# Walking the interface of a minibinder on a winged helix-turn-helix domain

Target, a winged helix-turn-helix domain-containing protein from Massilia: MDDKDDKDDKDDDKAGRMDEGIAVKVRLLRGGKIAMGPGKADLLDAIGRTGSISAAARAMGMSYRRAWLLVDIMNRSFGAPLVRSAAGGSRGGGAKVTATGMQVLTHYRAMQAAASAAAGPHAAALSKLLRPGD

Starting binder, a 78-residue minibinder: EADISKYMLNTGGPNRKAMKEWLKKEAGIDPDDVDEEDEDEEYDEELDKAFMKAMKKALKKIFKKEGLSTKALDFFDQ

In silico complex, binder last:
């Protein structure tokens, strides 16, 4: 029960980019609030997969309170809701990602990927300046 | 059902008004005014369970006082 090979994630021959951890976090801002970011995008994915905000929160190791709040912010940040309530869930509280939510998620993931690619050469340069070891 | 719509969604779970009021009371959070970072909030399972239990208890008291069925509050047991 261990698909987790600890060998495939760390011992790269290449300097810098193959084994690090450059994390480019992109945030879309609107009206002084974060309309979309990595955590909100992951939450949209989890809601689509699980069918409820409660289940999505559990899957992400996130409190229901925080998941609810992130959904509320997203739904008020865009011109249409990204998450709607739906029938389902074992004790109610089912939810679905709307068509607008899927569009936002798709564009956000593309934006994040583009930003990460553009940062690559600079991340590699910074990695060479990091303290050696570990 | 319609009697509980002041507090609960038709699909289950608290409506926005109820959740907003409770977040202000129990966590000092105003949903209309929060500036959330996407950095990970430390997950505290005990705090989350306490928050859900407290909300259920407060709504149960209100529902009983108003003669409303408390079945929809099973949502908070998730």
């Amino acid at each position: 029960m261990d698909d987790k090979d600890d060998k495939d994630d760390k011992d790269d021959d290449k300097a810098g980019r193959m084994d690090e951890g450059i994390a480019v976090k992109v945030r879309l801002l609107r009206g002084g609030k974060i309309a979309m970011g990595p955590g909100k995008a992951d939450l949209l994915d989890a809601i689509g997969r699980t069918g409820s905000i409660s289940a999505a929160a559990r899957a992400m190791g996130m409190s229901y309170r925080r998941a609810w709040l992130l959904v509320d912010i997203m739904n008020r940040s865009f011109g249409a809701p990204l998450v709607r309530s739906a029938a389902g869930g074992s004790r109610g509280g089912g939810a679905k990602v709307t068509a607008t939510g899927m569009q936002v998620l798709t564009h956000y993931r593309a934006m994040q990927a583009a930003a990460s690619a553009a940062a690559g050469p600079h991340a590699a340069a910074l990695s060479k300046l990091l303290r050696p070891g570990d | 059902e319609a009697d509980i719509s002041k507090y609960m969604l038709n699909t289950g779970g608290p409506n926005r008004k109820a959740m907003k009021e409770w977040l202000k009371k129990e966590a000092g959070i105003d949903p209309d005014d929060v500036d959330e970072e996407d950095e990970d909030e430390e997950y505290d399972e005990e705090l989350d369970k306490a928050f859900m239990k407290a909300m259920k208890k407060a709504l149960k008291k209100i529902f009983k006082k108003e003669g409303l069925s408390t079945k929809a509050l099973d949502f908070f047991d998730q």

The structures here are computed models, and every verdict on a variant comes from predicted interface scores, not from a measured affinity.

The site centers on a target helix running from Tyr64 to Arg76. It offers an aromatic surface at Trp68, positive charge at Arg65, Arg66 and Arg76, and one acid, Asp72. Around it lie a basic loop (Lys25, Arg27), a strand edge (Lys33, Ile34) and a glycine-rich stretch (Gly92 to Gly94) beside Ser85. The starting binder meets this surface with two N-terminal helices, a long acidic loop and a third helix, while Phe75 near its C-terminus reaches Tyr64. Each variant below is compared with the parent, the best design so far.

## Binder helix 2, facing Trp68

The first variant is N15F. In the parent, binder Asn15 sits on helix 2 without a steady target contact. Annotation for N15F: predicted affinity-enhancing. Phe15 now rests on the target's Trp68, and a likely reason is that an aromatic ring suits this aromatic surface better than a polar amide. Nearby, binder Thr11 loses its contacts with Ser85, while Ile4 and Ser5 gain some along the glycine stretch. N15F becomes the parent.

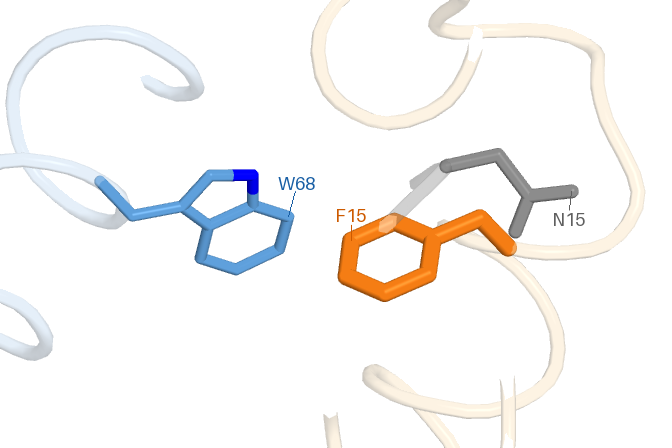
N15F in close-up, with the old side chain in gray, the new one in orange and the target's Trp68 in blue. Only one of the repeated predictions is pictured each time, with dashes for its possible hydrogen bonds; the text goes by what most predictions agree on, which may be fewer bonds.

## The acidic loop

E39Q changes a loop residue whose acid forms a salt bridge with the target's Lys25. In the E39Q variant, predicted recognition of the target is about as good as before. Gln39 keeps only a slight touch on Arg66, so losing this one charge pair seems tolerable in this parent, which stays in place.

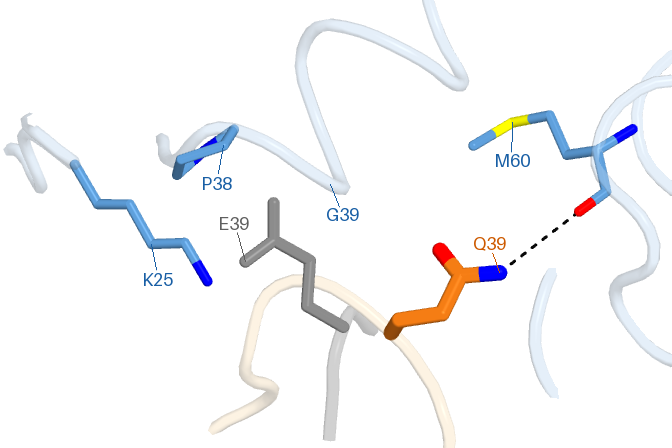
E39Q, shown with target residues Lys25, Pro38, Gly39 and Met60.

D35S shortens another acidic loop residue, one that lies against the target's Ile34. The predicted affinity flag for D35S is flat. Ser35 has no steady contact, but binder Glu39 switches its salt bridge from Lys25 to Arg27, which may help offset the loss. The parent is unchanged.

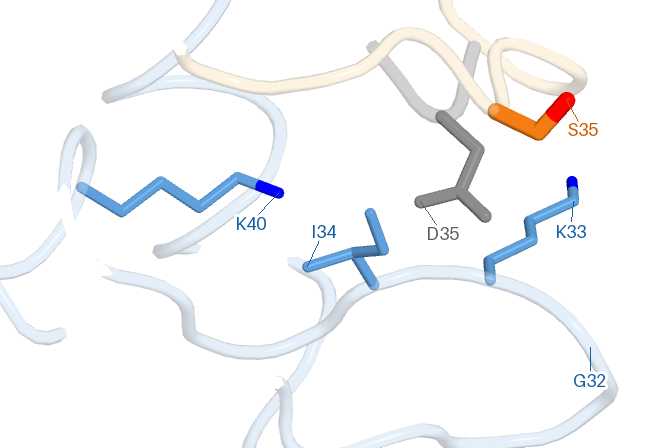
D35S, shown with target residues Gly32, Lys33, Ile34 and Lys40.

The next variant joins V34W + E36Q + E39Y + L47Y. In the parent, Val34 contacts the target's Ile73, Glu36 pairs with Arg66, Glu39 pairs with Lys25, and Leu47, on helix 3, lies on Arg65. Annotation for V34W + E36Q + E39Y + L47Y: predicted affinity-neutral. Trp34 spreads over Leu69 and Ile73, and Tyr47 keeps Arg65, but Gln36 and Tyr39 make only faint contacts. Added hydrophobic surface may balance the lost charge pairs, though the four effects cannot be separated. The parent stays.

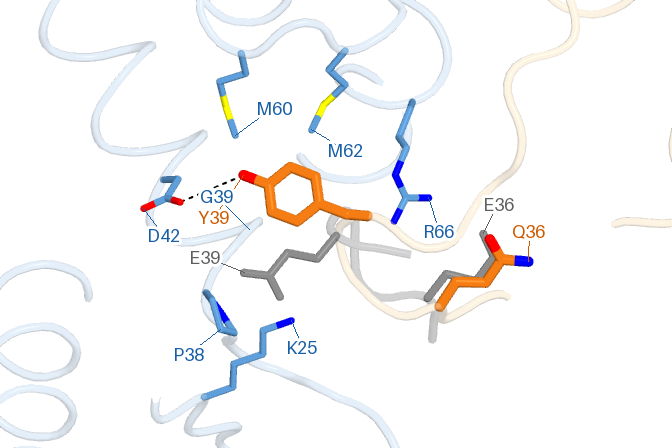
E36Q and E39Y from the four-substitution variant, near target residues Lys25, Met62 and Arg66.

## Binder helix 2, beside Asp72

R16H replaces a helix 2 arginine that forms a salt bridge with the target's Asp72 and touches Trp68, although it also sits near the like charge of Arg76. In the R16H variant, predicted recognition of the target is essentially intact. His16 still touches Trp68 and Asp72, now with a hydrogen bond to the acid. Keeping a polar partner for Asp72 probably matters more here than keeping the full arginine. The parent does not change.

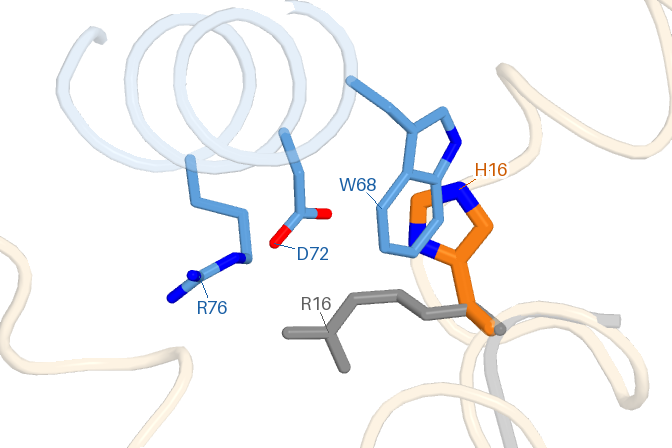
R16H, shown with target residues Trp68, Asp72 and Arg76.

## Binder helix 1, along the glycine stretch

S5N enlarges a small polar residue on helix 1. Ser5 touches the target's Ser85 and Gly93, and its side chain hydrogen-bonds to the backbone of Gly94. The predicted affinity flag for S5N is up. Asn5 stays on Ser85 and bonds to the backbone of both Gly93 and Gly94. Its longer polar side chain probably suits this exposed backbone. S5N joins N15F in the parent.

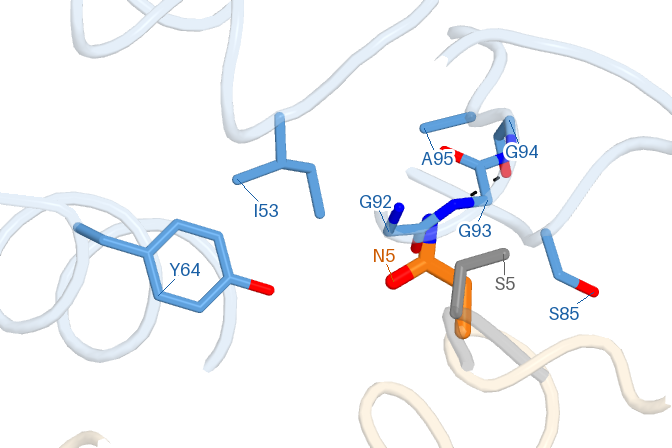
S5N, shown with target residues Ser85, Gly92, Gly93 and Gly94.

## The acidic loop and its neighbors

P31N + E36I + E37Y + F51L spans the loop and helix 3. Pro31 hydrogen-bonds through its backbone to the target's Arg76, Glu36 only grazes Arg66, Glu37 forms a salt bridge with Arg27 and a backbone hydrogen bond to Arg66, and Phe51 lies on Arg65 and Trp68. Annotation for P31N + E36I + E37Y + F51L: predicted to be strongly affinity-reducing. The model settles on no reliable placement, so there are no new contacts to read. Removing two acids from a basic region may contribute, but no single substitution can be blamed. The parent stands.

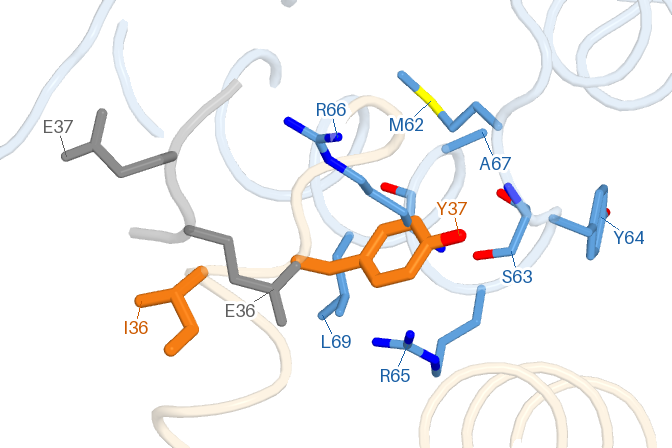
E36I and E37Y, with the variant laid onto the earlier design's pose, near target residues Arg65, Arg66 and Leu69.

W22F + E36D + E37D + Y43F works on much the same region. Trp22 and Tyr43 have no steady target contact in this parent, while Glu36 and Glu37 are as just described. In the W22F + E36D + E37D + Y43F variant, predicted recognition of the target is better. Asp36 now reaches Lys33, Ile34, Ile73 and Lys40, Asp37 keeps its Arg27 salt bridge, and Phe43 settles on Gly61, Met62 and Ser63. Phe22 still touches nothing. The shorter acids may fit closer to the strand, but the gain belongs to the group. All four substitutions enter the parent.

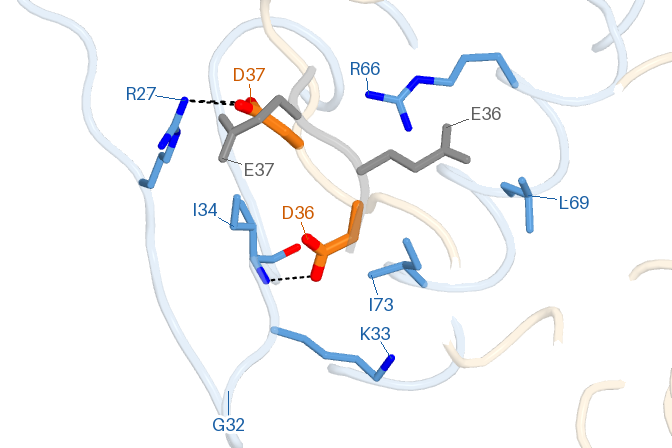
E36D and E37D, near target residues Arg27, Lys33, Ile34 and Ile73.

## Helix 1 and helix 3, from Ser85 to Arg65

K6V removes a positive charge from helix 1, where Lys6 makes only a marginal contact with the target's Ser85. The predicted affinity flag for K6V is sharply down. Val6 makes the same marginal contact. Small shifts appear in helix 3, where Asp48 loses Ser63 and Arg65, but the contacts don't clearly explain so large a drop. The parent remains.

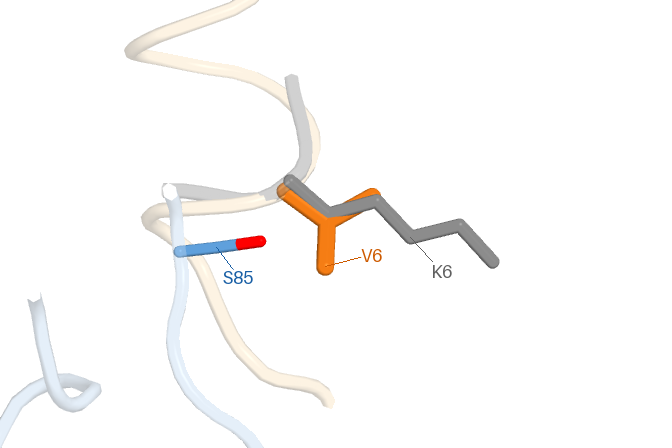
K6V, shown with the target's Ser85.

L9I + F43L + D48N + F51L trims four contact residues. Leu9 rests on the target's Ile53, Val83 and Arg84; Phe43 covers Gly61 to Ser63; Asp48 pairs with Arg65 and hydrogen-bonds to Ser63; Phe51 lies on Arg65 and Leu69. Annotation for L9I + F43L + D48N + F51L: predicted to be strongly affinity-reducing. Ile9 keeps its surface, but Leu43 loses its contacts, Asn48 loses the salt bridge and Leu51 reaches only Arg65. Lost aromatic surface and charge are plausible causes, not separable here. The parent holds.

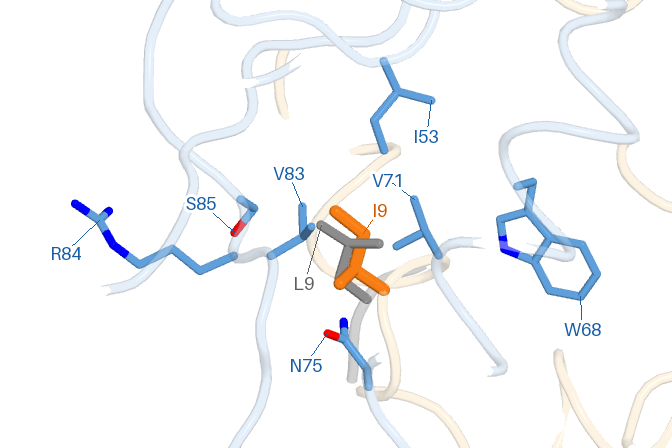
L9I, near target residues Ile53, Val83, Arg84 and Ser85.

I4M + R16F + D32L + F43L comes next. Ile4 touches the target's Gly92, Arg16 pairs with Asp72, Asp32 makes a backbone hydrogen bond to Lys33, and Phe43 is as before. In the I4M + R16F + D32L + F43L variant, predicted recognition of the target is poorer. Met4 keeps Gly92 and Phe16 lies on Trp68 and Asp72, but Phe16 cannot pair with the acid, and Leu43 again has no steady contact. Either loss could matter. The parent is kept.

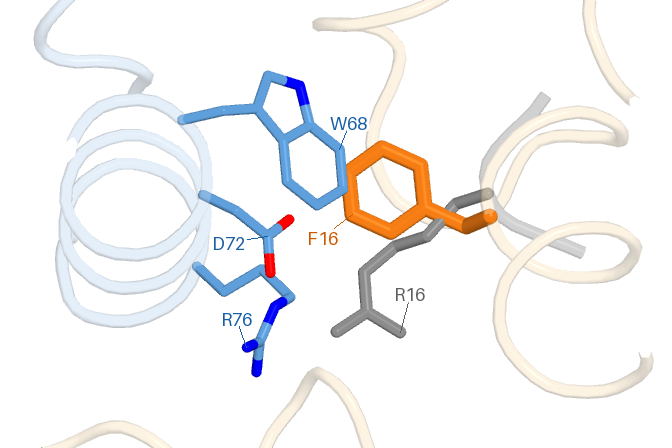
R16F, shown with target residues Trp68, Asp72 and Arg76.

D48R reverses the charge of the helix 3 acid that pairs with the target's Arg65. The predicted affinity flag for D48R is sharply down. Arg48 still lies against Arg65, but the salt bridge and the Ser63 hydrogen bond are gone. Two positive charges side by side probably repel. The parent stays.

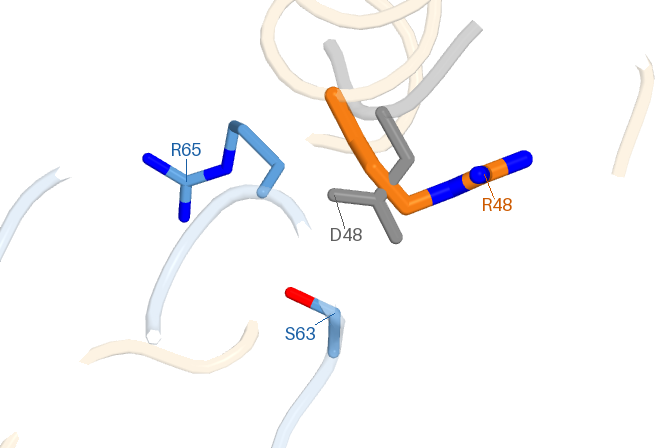
D48R, shown with target residues Ser63 and Arg65.

## Loop position 39, near Lys25 and Arg27

K6R + F15L + V34I + E39G touches four places. Lys6 grazes the target's Ser85, Phe15 rests on Trp68, Val34 on Leu69, and Glu39 contacts Lys25 and pairs with Arg27. Annotation for K6R + F15L + V34I + E39G: predicted affinity-reducing. Arg6 is as marginal as Lys6 and Ile34 moves to Ile73, while Leu15 loses Trp68 and Gly39 has no charge to offer. The last two losses are the likelier causes, though they remain entangled. The parent is unchanged.

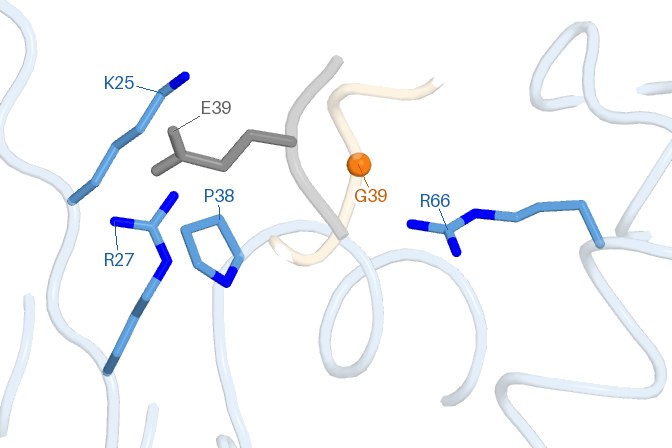
E39G, near target residues Lys25, Arg27 and Arg66.

E39D keeps the acid at this position but shortens it. In the E39D variant, predicted recognition of the target is poorer. Yet Asp39 forms salt bridges with both Lys25 and Arg27, so its own contacts don't explain the drop. Elsewhere, binder Glu41 loses its salt bridge with Arg65, which may contribute. The parent remains.

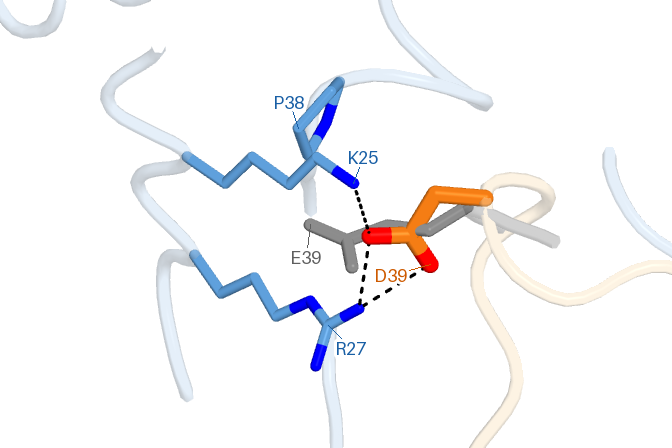
E39D, shown with target residues Lys25, Arg27 and Pro38.

## Helix 1 to helix 3, across the whole face

N5S puts serine back on helix 1, where Asn5 touches the target's Ser85 and hydrogen-bonds to the backbone of Gly92 and Gly94. The predicted affinity flag for N5S is down. Ser5 still bonds to the backbone of Gly93 and Gly94, so the local change is subtle; the smaller side chain may simply hold less well. Met8 also loses Trp68. The parent keeps Asn5.

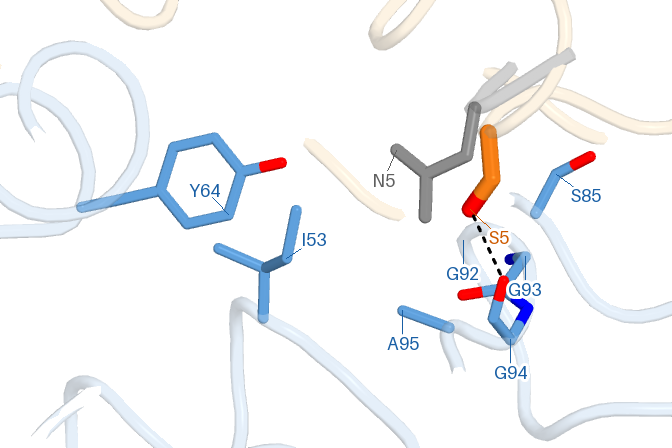
N5S, near target residues Ser85, Gly92, Gly93 and Gly94.

M19Y + E41Q + D48A + M55F alters both helices and the loop. Met19 and Met55 rest on the target's Trp68, Glu41 pairs with Arg65 and Arg66, and Asp48 pairs with Arg65. Annotation for M19Y + E41Q + D48A + M55F: predicted to be strongly affinity-reducing. No dependable pose emerges, so new contacts can't be described. Losing two acids near the arginines is a plausible cause, unproven in this mixture. The parent stands.

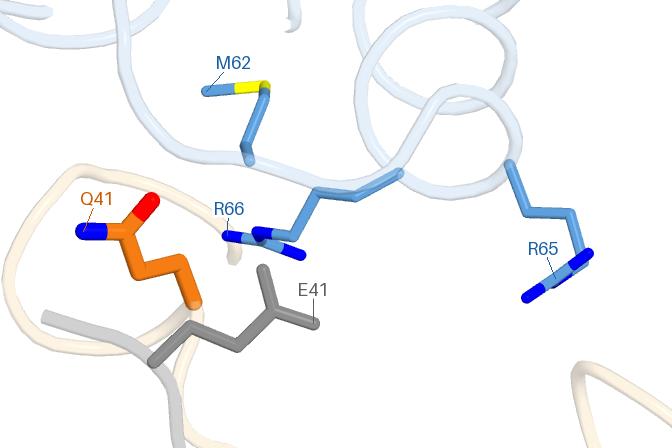
E41Q, shown with target residues Met62, Arg65 and Arg66.

F15R + D35L + E41F + F43W replaces Phe15 on Trp68, Asp35 with its backbone hydrogen bond to Arg66, Glu41 with its two arginine partners, and Phe43 on Gly61 to Ser63. In the F15R + D35L + E41F + F43W variant, predicted recognition of the target is much poorer. Arg15 finds no steady contact, Leu35 only grazes Arg66, Phe41 turns to Met60 and Met62, and Trp43 keeps only Met62. The lost acid at 41 and ring at 15 may both count. The parent stays.

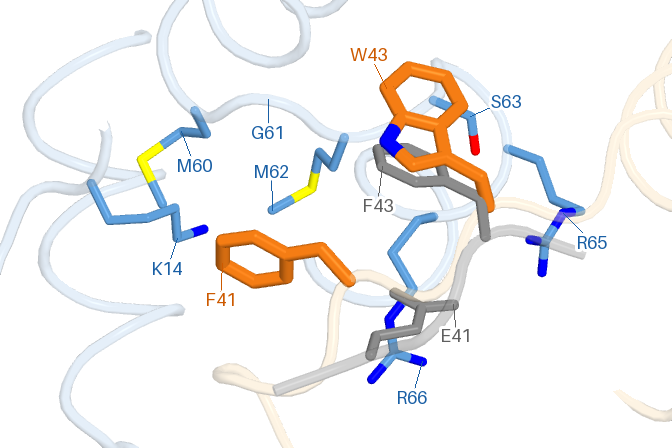
E41F and F43W, near target residues Met60, Met62, Arg65 and Arg66.

L9V + F15I + L47W + D74W changes Leu9 on Ile53, Val83 and Arg84, Phe15 on Trp68, Leu47 on Arg65, and Asp74, which grazes Arg91. The predicted affinity flag for L9V + F15I + L47W + D74W is sharply down. Val9 keeps only Arg84, Ile15 and Trp74 have no steady contact, and Trp47 just grazes Arg65. Smaller hydrophobic side chains at 9 and 15 probably cover less surface. The parent holds.

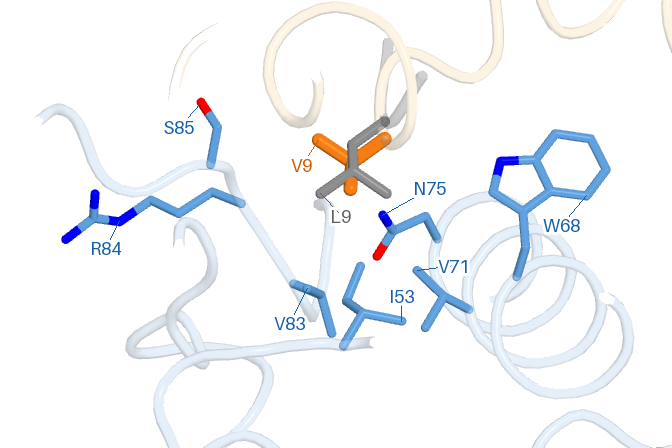
L9V, near target residues Ile53, Val83 and Arg84.

N5S + N10D + T11I + M55Q is the last variant. Asn5 and Met55 are as described, Asn10 touches nothing steadily, and Thr11 lies on the target's Asn75 and Arg76. Annotation for N5S + N10D + T11I + M55Q: predicted affinity-reducing. The whole pose shifts: Ser5 bonds to the backbone of Ser85, Ile11 keeps only Arg76, and Gln55 moves from Trp68 to Tyr64. With so much moving, no single cause stands out. The parent is not replaced.

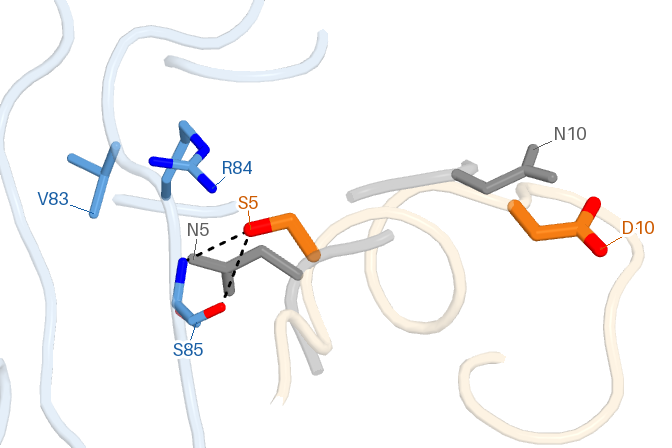
N5S and N10D, with the old binder laid onto the new pose, near target residues Val83, Arg84 and Ser85.

## The complete interface

The best design is therefore the starting binder with S5N + N15F + W22F + E36D + E37D + Y43F, predicted to be far better than the start.

Final binder: EADINKYMLNTGGPFRKAMKEFLKKEAGIDPDDVDDDDEDEEFDEELDKAFMKAMKKALKKIFKKEGLSTKALDFFDQ

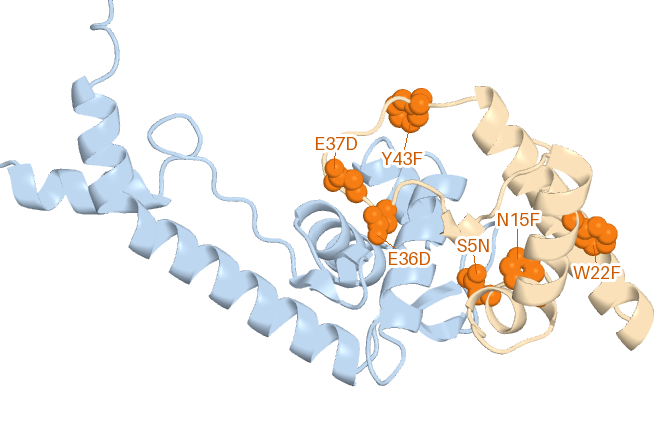
The whole final complex, with the target in pale blue, the binder in pale orange and the side chains that differ from the start as orange spheres.

## What this target wants from a binder

The predictions favor an aromatic side chain facing Trp68. Phe15 helps on its own, while leucine, isoleucine and arginine there all lose the contact, each in a poorer mixed variant. At position 5, asparagine is favored over serine in both directions of the swap.

Acids suit the arginine-rich face. Asp48 has the clearest support, since arginine there does great harm alone. Glu41 looks useful too, but was changed only in mixtures. Asp36 and Asp37 arrive with a gain they share with Phe43 and Phe22. Position 39 depends on context: glutamine is tolerated in an early parent, yet aspartate is poorer in a later one.

Opposite Asp72, arginine or histidine serves, while phenylalanine appears only in a poorer mixture. Phe43 covers the Gly61 to Ser63 loop better than leucine or tryptophan in the models, and Leu9 and Phe51 look worth keeping, again on mixed evidence. Lys6 should stay, even though its contacts don't say why.

The predictions advise against placing positive charge beside Arg65, shrinking the side chain that covers Trp68, and replacing several contact residues at once.